The target is a SUKH-4 immunity protein from Streptomyces, possibly a single domain of the full protein. Its binding site is made mostly of loops and short helical stretches, where exposed hydrophobic side chains lie among charged ones, many of them acidic.

Target sequence: MKYSVSADDIINLFGVQGIVFFPREEPGDASDKSPSIHFLHEVGLPHDDVFLSRIDATDPGQDSVLLGETLTRQQRPYPPAAEKWLVLGYFLDSILALDPANGQVYAFPEGTNRHLLMHRNVESLVHALCALQNFQLARESVEDKDAFAEEMRSKIERFDDNPFADPISEWNIIYEEIIEGTW

Starting design, a 67-residue minibinder: MDRRDIKEIYEKLAKLLKKKMDYSAYIVEDKDHFKIKFKEPKGDKSKEEVDEFAKKILRELLKEFRQ

Here is the predicted structure of the unmutated complex.
């Protein structure tokens, strides 16, 4: 299956230190449970100051793959159904976790007990992070910065209508800061 | 790609960075994911030159491995 973003795209936008690969344990294993896990195995995730991958966000030996363990260590509540969701990393002040049963990506913002569906799958997350990185790399050379920001938001929304749906989403905060000139 | 494949790709990249750019790199691996990190440069190449070289090489290695 061909995805909307490739490992090449991530490497071009984030550099060789800005891609995280999730290899399969065995060659040719086709037992992927969801399109999101398949995406992780085939493409990977970006890593930078905006989205901090799990491998760089935690100390060695303290890296918990499971959301329940992560939130318990932070003394934070979580819904019982999310205990075994997979932590992808930290999108600004939100933990992003993958529900492996359906591939949906949820955000757990700091300072609240609320969580939200942020991306319909990991492909949508990576597509959006790539769109933001394109904006950041090119913004200084664009004459109409507000129109350029709106174009970025439109790219994300056309692919997935979840990222901006909840007012507490980091995507809404980022966009407001871009328009205000503080991003 | 499996774990062995990505290790081989990153090892080749690290060798070429050392040989062509005098730049040291190392692999960071965990239970389920991998990345590469650079150490402080000692050569005469700029950071941008090293980054562009590394991008080109990694993309070529990924392409060759999937063929």
């Amino acid at each position: 299956m061909k995805y909307s973003v490739s490992a090449d795209d991530i490497i071009n936008l984030f550099g060789v230190q800005g891609i995280v690969f999730f290899p399969r344990e065995e060659p040719g294993d086709a037992s992927d449970k969801s399109p999101s896990i398949h995406f992780l195995h085939e493409v990977g995730l970006p890593h930078d100051d905006v989205f901090l991958s799990r491998i760089d966000a935690t100390d060695p030996g303290q890296d918990s793959v499971l959301l329940g363990e992560t939130l318990t260590r932070q003394q934070r509540p979580y819904p019982p159904a999310a205990e075994k969701w997979l932590v992808l990393g930290y999108f600004l002040d939100s933990i992003l976790a993958l529900d492996p049963a359906n591939g949906q990506v949820y955000a757990f913002p700091e300072g609240t007990n609320r969580h939200l569906l942020m991306h319909r799958n990991v492909e949508s997350l990576v597509h959006a992070l790539c769109a933001l990185q394109n904006f950041q790399l090119a913004r200084e050379s664009v004459e109409d910065k507000d129109a350029f920001a709106e174009e970025m938001r439109s790219k994300i929304e056309r692919f997935d209508d979840n990222p901006f749906a909840d007012p507490i989403s980091e995507w809404n905060i980022i966009y407001e800061e871009i328009i205000e000139g503080t991003w | 790609m499996d774990r062995r494949d990505i290790k081989e790709i990153y090892e080749k990249l690290a060798k070429l960075l050392k040989k062509k750019m005098d730049y040291s790199a190392y692999i960071v691996e965990d239970k389920d994911h991998f990345k590469i990190k650079f150490k402080e440069p000692k050569g005469d190449k700029s950071k941008e030159e090293v980054d562009e070289f590394a991008k080109k090489i990694l993309r070529e290695l990924l392409k060759e491995f999937r063929q």

Every structure described here is a model, and every gain, loss or lack of change in binding is a computed estimate rather than a measurement.

In the starting model, the binder's first helix lies against target Phe21 and Pro23. Its second strand runs beside the target loop from Val16 to Phe21, and its second helix covers target Ile11 and Asn12. Each trial is made on the best design so far and compared with it.

Trial 1 is Phe38Leu, in the binder's second strand, and predicted binding is essentially unchanged. The phenylalanine touches target Val16 and Gln17. Leucine loses Val16 but keeps the Gln17 contact, including a backbone hydrogen bond that needs no particular side chain. Elsewhere, binder Arg59 gains a salt bridge to target Asp8. Phe38 stays.

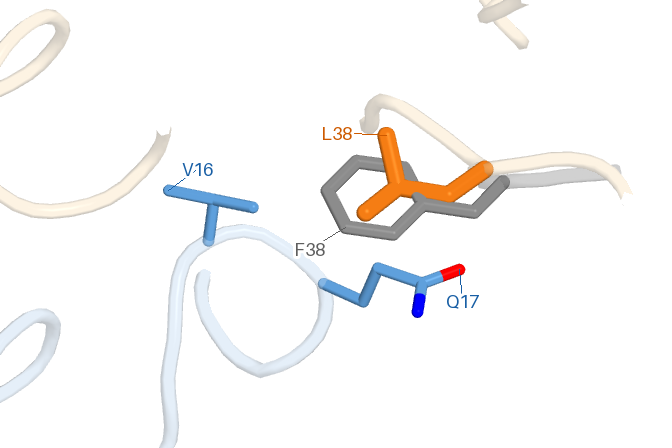
Phe38Leu beside target Val16 and Gln17, with the old side chain in gray, the new one in orange and target residues in blue. These views use one predicted model apiece and draw its polar contacts as dashes; a bond that most other predictions lack is treated as absent in the text.

Trial 2, Ile36Thr in the same strand, also leaves predicted binding about the same. Threonine is branched like isoleucine and still reaches target Val16, which may be why its greater polarity is tolerated. Binder Asp32 loses contact with target Phe22, and the substitution is not kept.

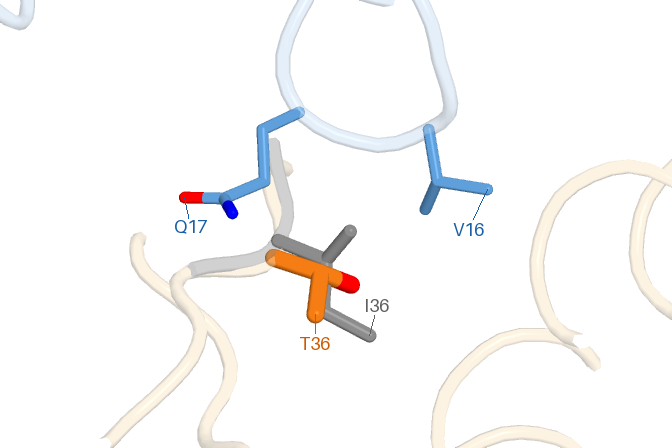
Ile36Thr beside target Val16 and Gln17.

In trial 3, Arg59Ala in the second helix has little effect on predicted affinity. Arginine lies against target Asp8, Ile11 and Asn12 and hydrogen-bonds to Asn12, whereas alanine only grazes Asp8. Binder Arg66 forms a new salt bridge with Asp8, possibly offsetting the loss. The starting design remains the best so far.

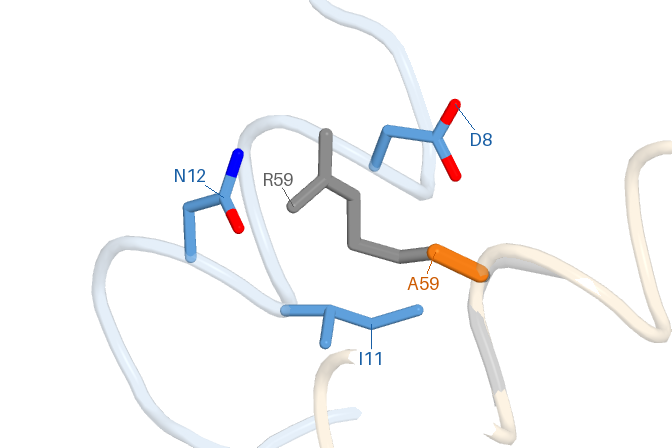
Arg59Ala with target Asp8, Ile11 and Asn12.

Trial 4 makes Asp2Thr in the binder's N-terminal loop, and predicted binding is improved. Aspartate touches only target Pro27, while threonine also reaches Glu26. Removing a negative charge near target Glu25 and Glu26 plausibly helps too. The gain comes although this model lacks the salt bridge from binder Arg3 to Glu25 and the hydrogen bond from binder Lys35 to target His47. Thr2 is carried forward.

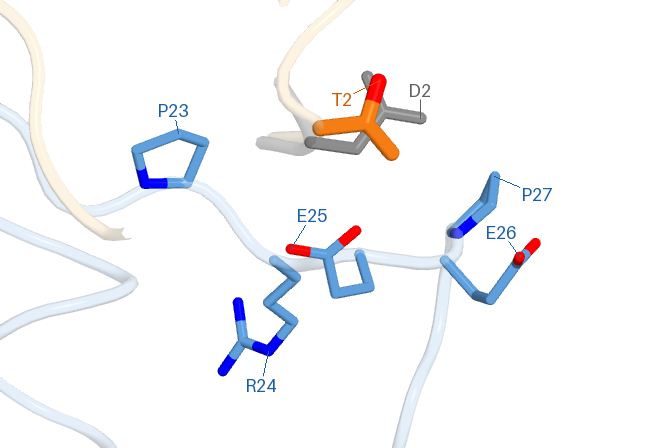
Asp2Thr along the target stretch from Pro23 to Pro27.

With Phe38Tyr in trial 5, predicted binding is unchanged. Tyrosine reproduces the contacts with target Val16 and Gln17, and its hydroxyl finds no new partner on the target. Phenylalanine is retained.

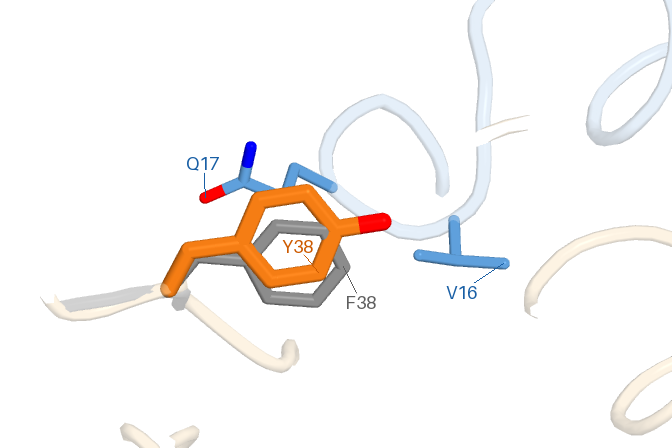
Phe38Tyr next to target Val16 and Gln17.

Trial 6 introduces Arg59Lys, and the design is predicted to bind more tightly. In the best design so far, arginine touches target Ile11 and Asn12 and hydrogen-bonds to the latter. Lysine does the same and also reaches Asp8, an acidic neighbor suited to its charge. That is at most a partial explanation, since arginine touched Asp8 in the starting model and alanine cost nothing evident. Lys59 joins Thr2 in the best design so far.

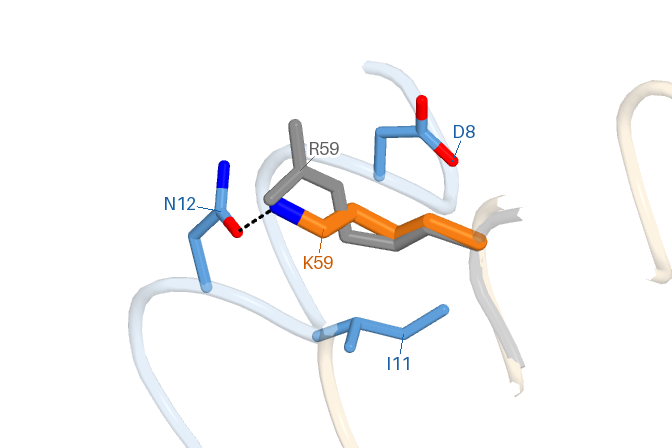
Arg59Lys facing target Asp8, Ile11 and Asn12.

Trial 7 combines His33Gly and Ala54Ser, and predicted affinity rises. Histidine, in the loop before the second strand, contacts target Val20, Phe22 and Ile55 and hydrogen-bonds to Arg54 and the Ile55 backbone. Glycine only brushes this patch. In the binder's second helix, serine touches target Val16 as alanine did.

Meanwhile, binder Lys31 gains contact with target Val65, and binder Asp30 no longer sits close to the like-charged target Asp63. Glycine may let the loop settle more comfortably, but neither substitution is tested alone, so the credit cannot be assigned. Both are carried forward.

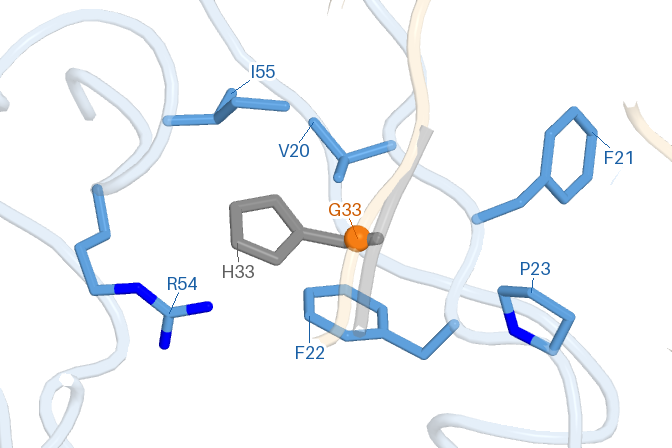
His33Gly with target Val20, Phe21, Phe22, Pro23, Arg54 and Ile55.

Trial 8 pairs Leu16Ala with Lys35Asp, and predicted binding is reduced. Lys35, in the second strand, forms a salt bridge with target Asp56, hydrogen-bonds to the Gln17 backbone and lies against Val20, His47 and Ile55. Aspartate keeps only the Val20 contact and puts a negative charge near Asp56. This reversal is a likely cause, although Leu16Ala, which has no stable target contact before or after, could disturb the binder's first helix. Both are discarded.

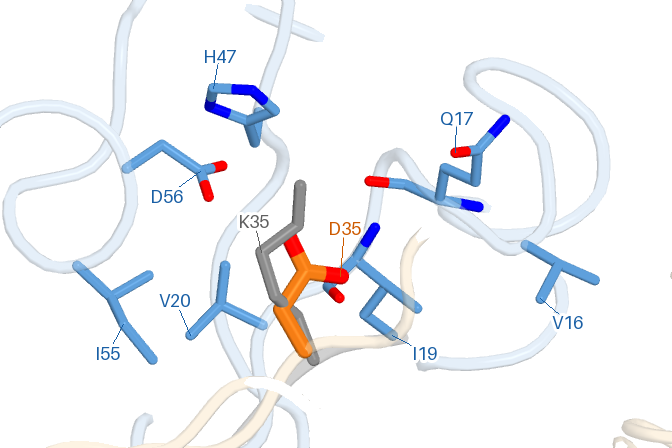
Lys35Asp among target Gln17, Val20, His47, Ile55 and Asp56.

In trial 9, Ile6Met together with Glu40Phe is computed to be unfavorable. Methionine in the first helix keeps isoleucine's contacts with target Phe21 and Pro23, and loop position 40 makes no lasting contact with the target as either residue. Binder Lys31 loses target Val65, but the contacts do not clearly explain the result or single out either substitution. Neither is kept.

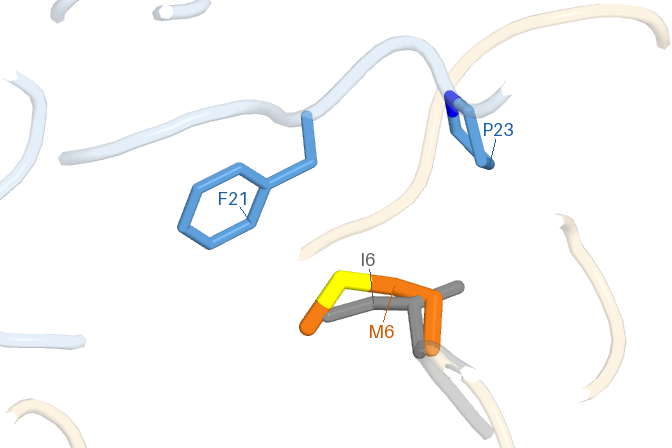
Ile6Met against target Phe21 and Pro23.

Trial 10, the loop substitution Asp30Arg, makes no appreciable difference to predicted binding. Aspartate now forms a salt bridge with target Arg54 and touches Ile55. Arginine gives up the bridge, keeps Ile55 and extends to Pro60 and Asp63, while binder Val28 and Lys31 lose their contacts with target Ile55 and Val65, respectively. Gains and losses may cancel, and Asp30 stays.

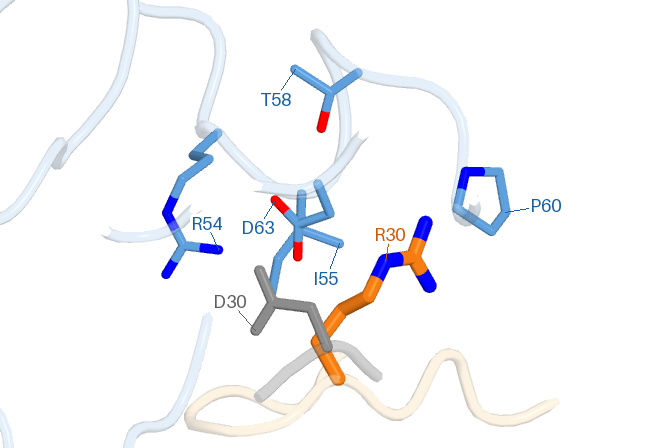
Asp30Arg near target Arg54, Ile55, Thr58, Pro60 and Asp63.

Trial 11 is Tyr10Phe in the first helix, and predicted affinity holds steady. Either ring rests on target Phe21, suggesting that the hydroxyl adds little. Tyrosine is retained.

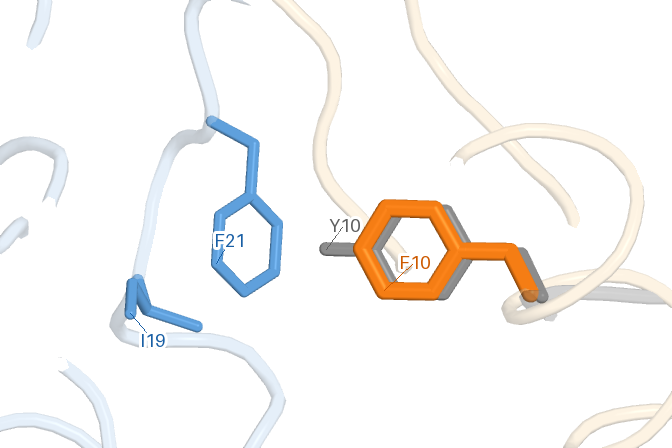
Tyr10Phe beside target Ile19 and Phe21.

With Leu62Arg in trial 12, predicted binding is weaker. Leucine, in the second helix, makes a hydrophobic contact with target Phe21. Arginine abandons it for a salt bridge with Asp8. An exposed ion pair competes with water and probably cannot repay the lost nonpolar cover on the ring. Leu62 stays.

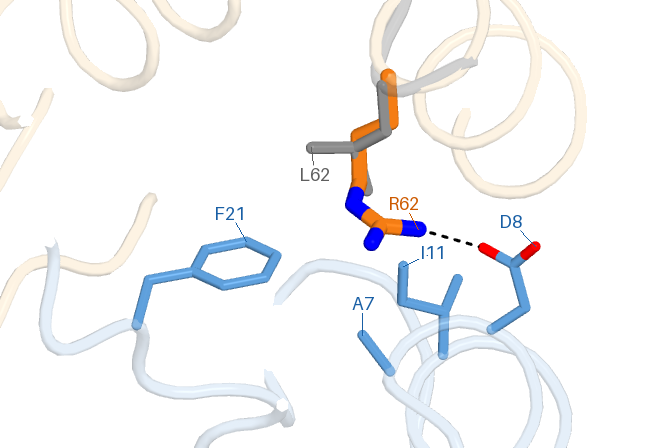
Leu62Arg with target Ala7, Asp8, Ile11 and Phe21.

Trial 13 makes Lys37Arg in the second strand and leaves predicted binding where it was. Both side chains form a salt bridge with target Asp56, so either positive group appears to serve. Lysine is retained.

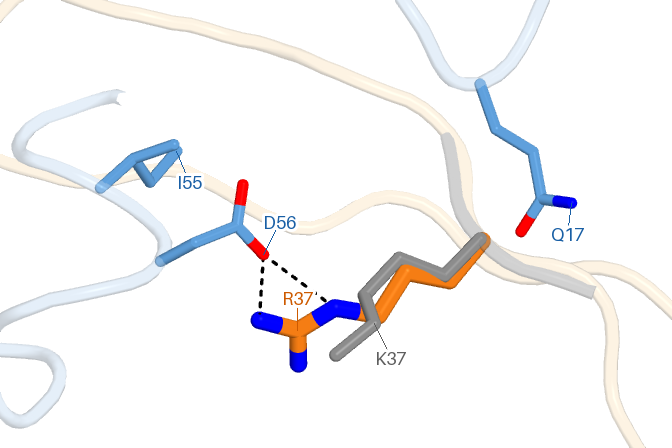
Lys37Arg near target Gln17, Ile55 and Asp56.

In trial 14, Ile36Val is computed to be neutral. Valine still touches target Val16, as threonine did, so a smaller branched side chain seems sufficient. Ile36 remains.

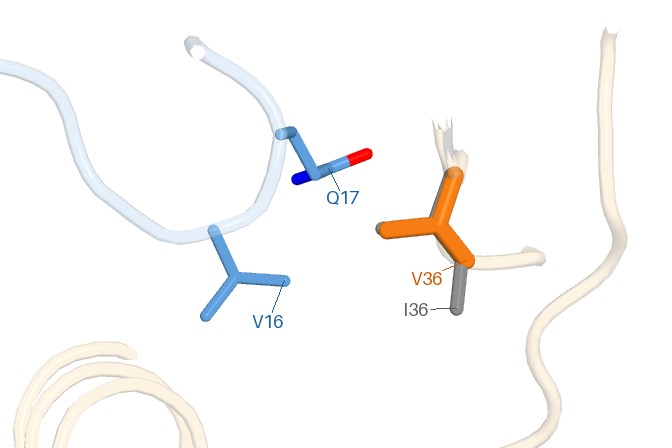
Ile36Val beside target Val16 and Gln17.

Trial 15 is Asp30Ala, and predicted affinity hardly moves. Alanine keeps the contact with target Ile55 but loses the salt bridge to Arg54, and binder Val28 comes away from Ile55. As with arginine here, the bridge appears dispensable. The substitution is not adopted.

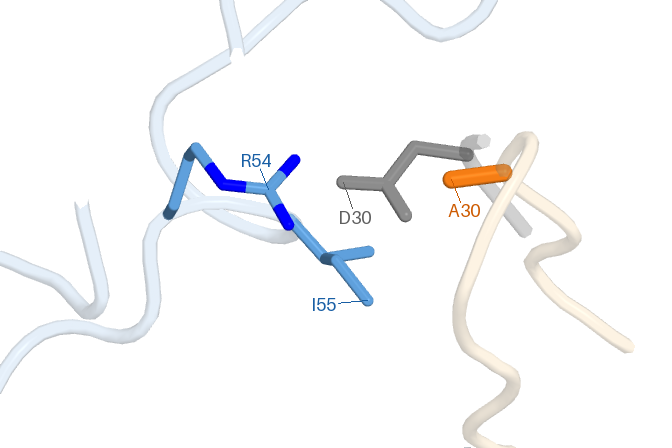
Asp30Ala beside target Arg54 and Ile55.

For Ile6Val in trial 16, predicted binding is again about the same. The shorter side chain still reaches target Phe21 and Pro23, which probably explains the tolerance. Ile6 stays.

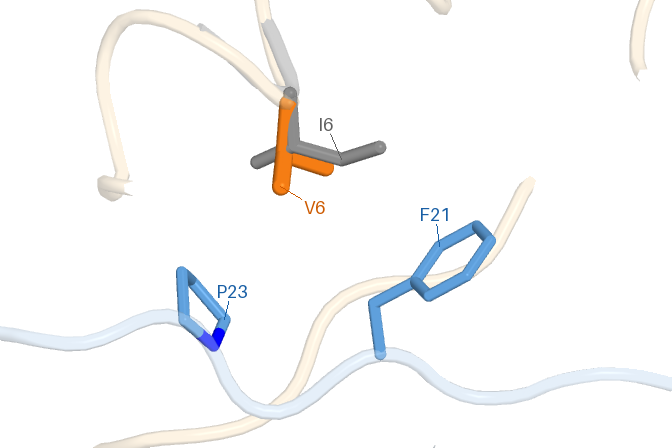
Ile6Val against target Phe21 and Pro23.

Trial 17 repeats Phe38Leu on the improved design, and predicted binding is unchanged. As before, leucine loses target Val16 while keeping the contact and backbone hydrogen bond with Gln17, so the aromatic ring seems optional in both backgrounds. Phe38 is retained.

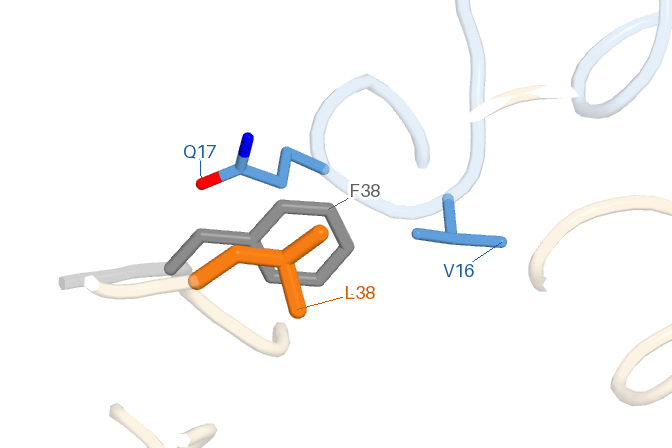
Phe38Leu with target Val16 and Gln17.

The best design overall comes from trial 7 and carries Asp2Thr, His33Gly, Ala54Ser and Arg59Lys. Its predicted binding is far stronger than that of the starting design, and its interface is modelled with confidence.

Final sequence: MTRRDIKEIYEKLAKLLKKKMDYSAYIVEDKDGFKIKFKEPKGDKSKEEVDEFSKKILKELLKEFRQ

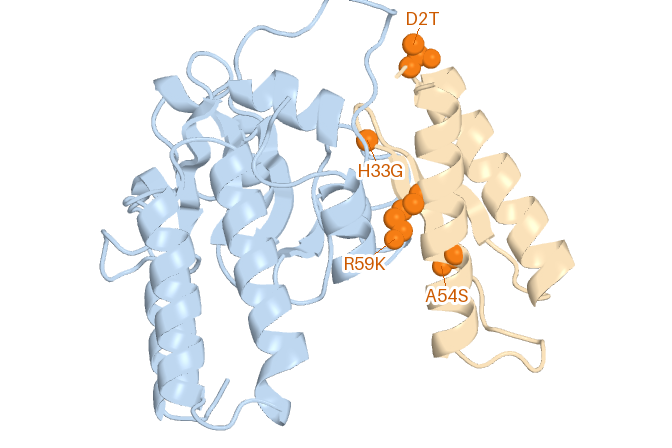
The final complex, with the target in pale blue, the binder in pale orange and the side chains that differ from the start as orange spheres.

Against this target, the predictions favor nonpolar cover for Phe21 and Pro23, supplied by binder Ile6, Tyr10, Phe34 and Leu62, with valine tolerated at 6 and phenylalanine at 10. The binder's second strand hydrogen-bonds through its backbone to target Phe21 and Gln17. It accepts smaller branched residues at 36, and leucine or tyrosine at 38. Binder Lys55 and Leu58, both untested, cover target Ile11.

Around the target's acidic residues, the predictions favor neutral or positive side chains: threonine at binder position 2, lysine at 35, lysine or arginine at 37, and lysine over arginine at 59. Gly33 and Ser54 are favored as a pair, while position 30 accepts acidic, basic or small side chains. The changes to avoid are trading Leu62's hydrophobic contact for a salt bridge, combining Met6 with Phe40 and, on the evidence of a paired substitution, placing an acid at position 35 beside target Asp56.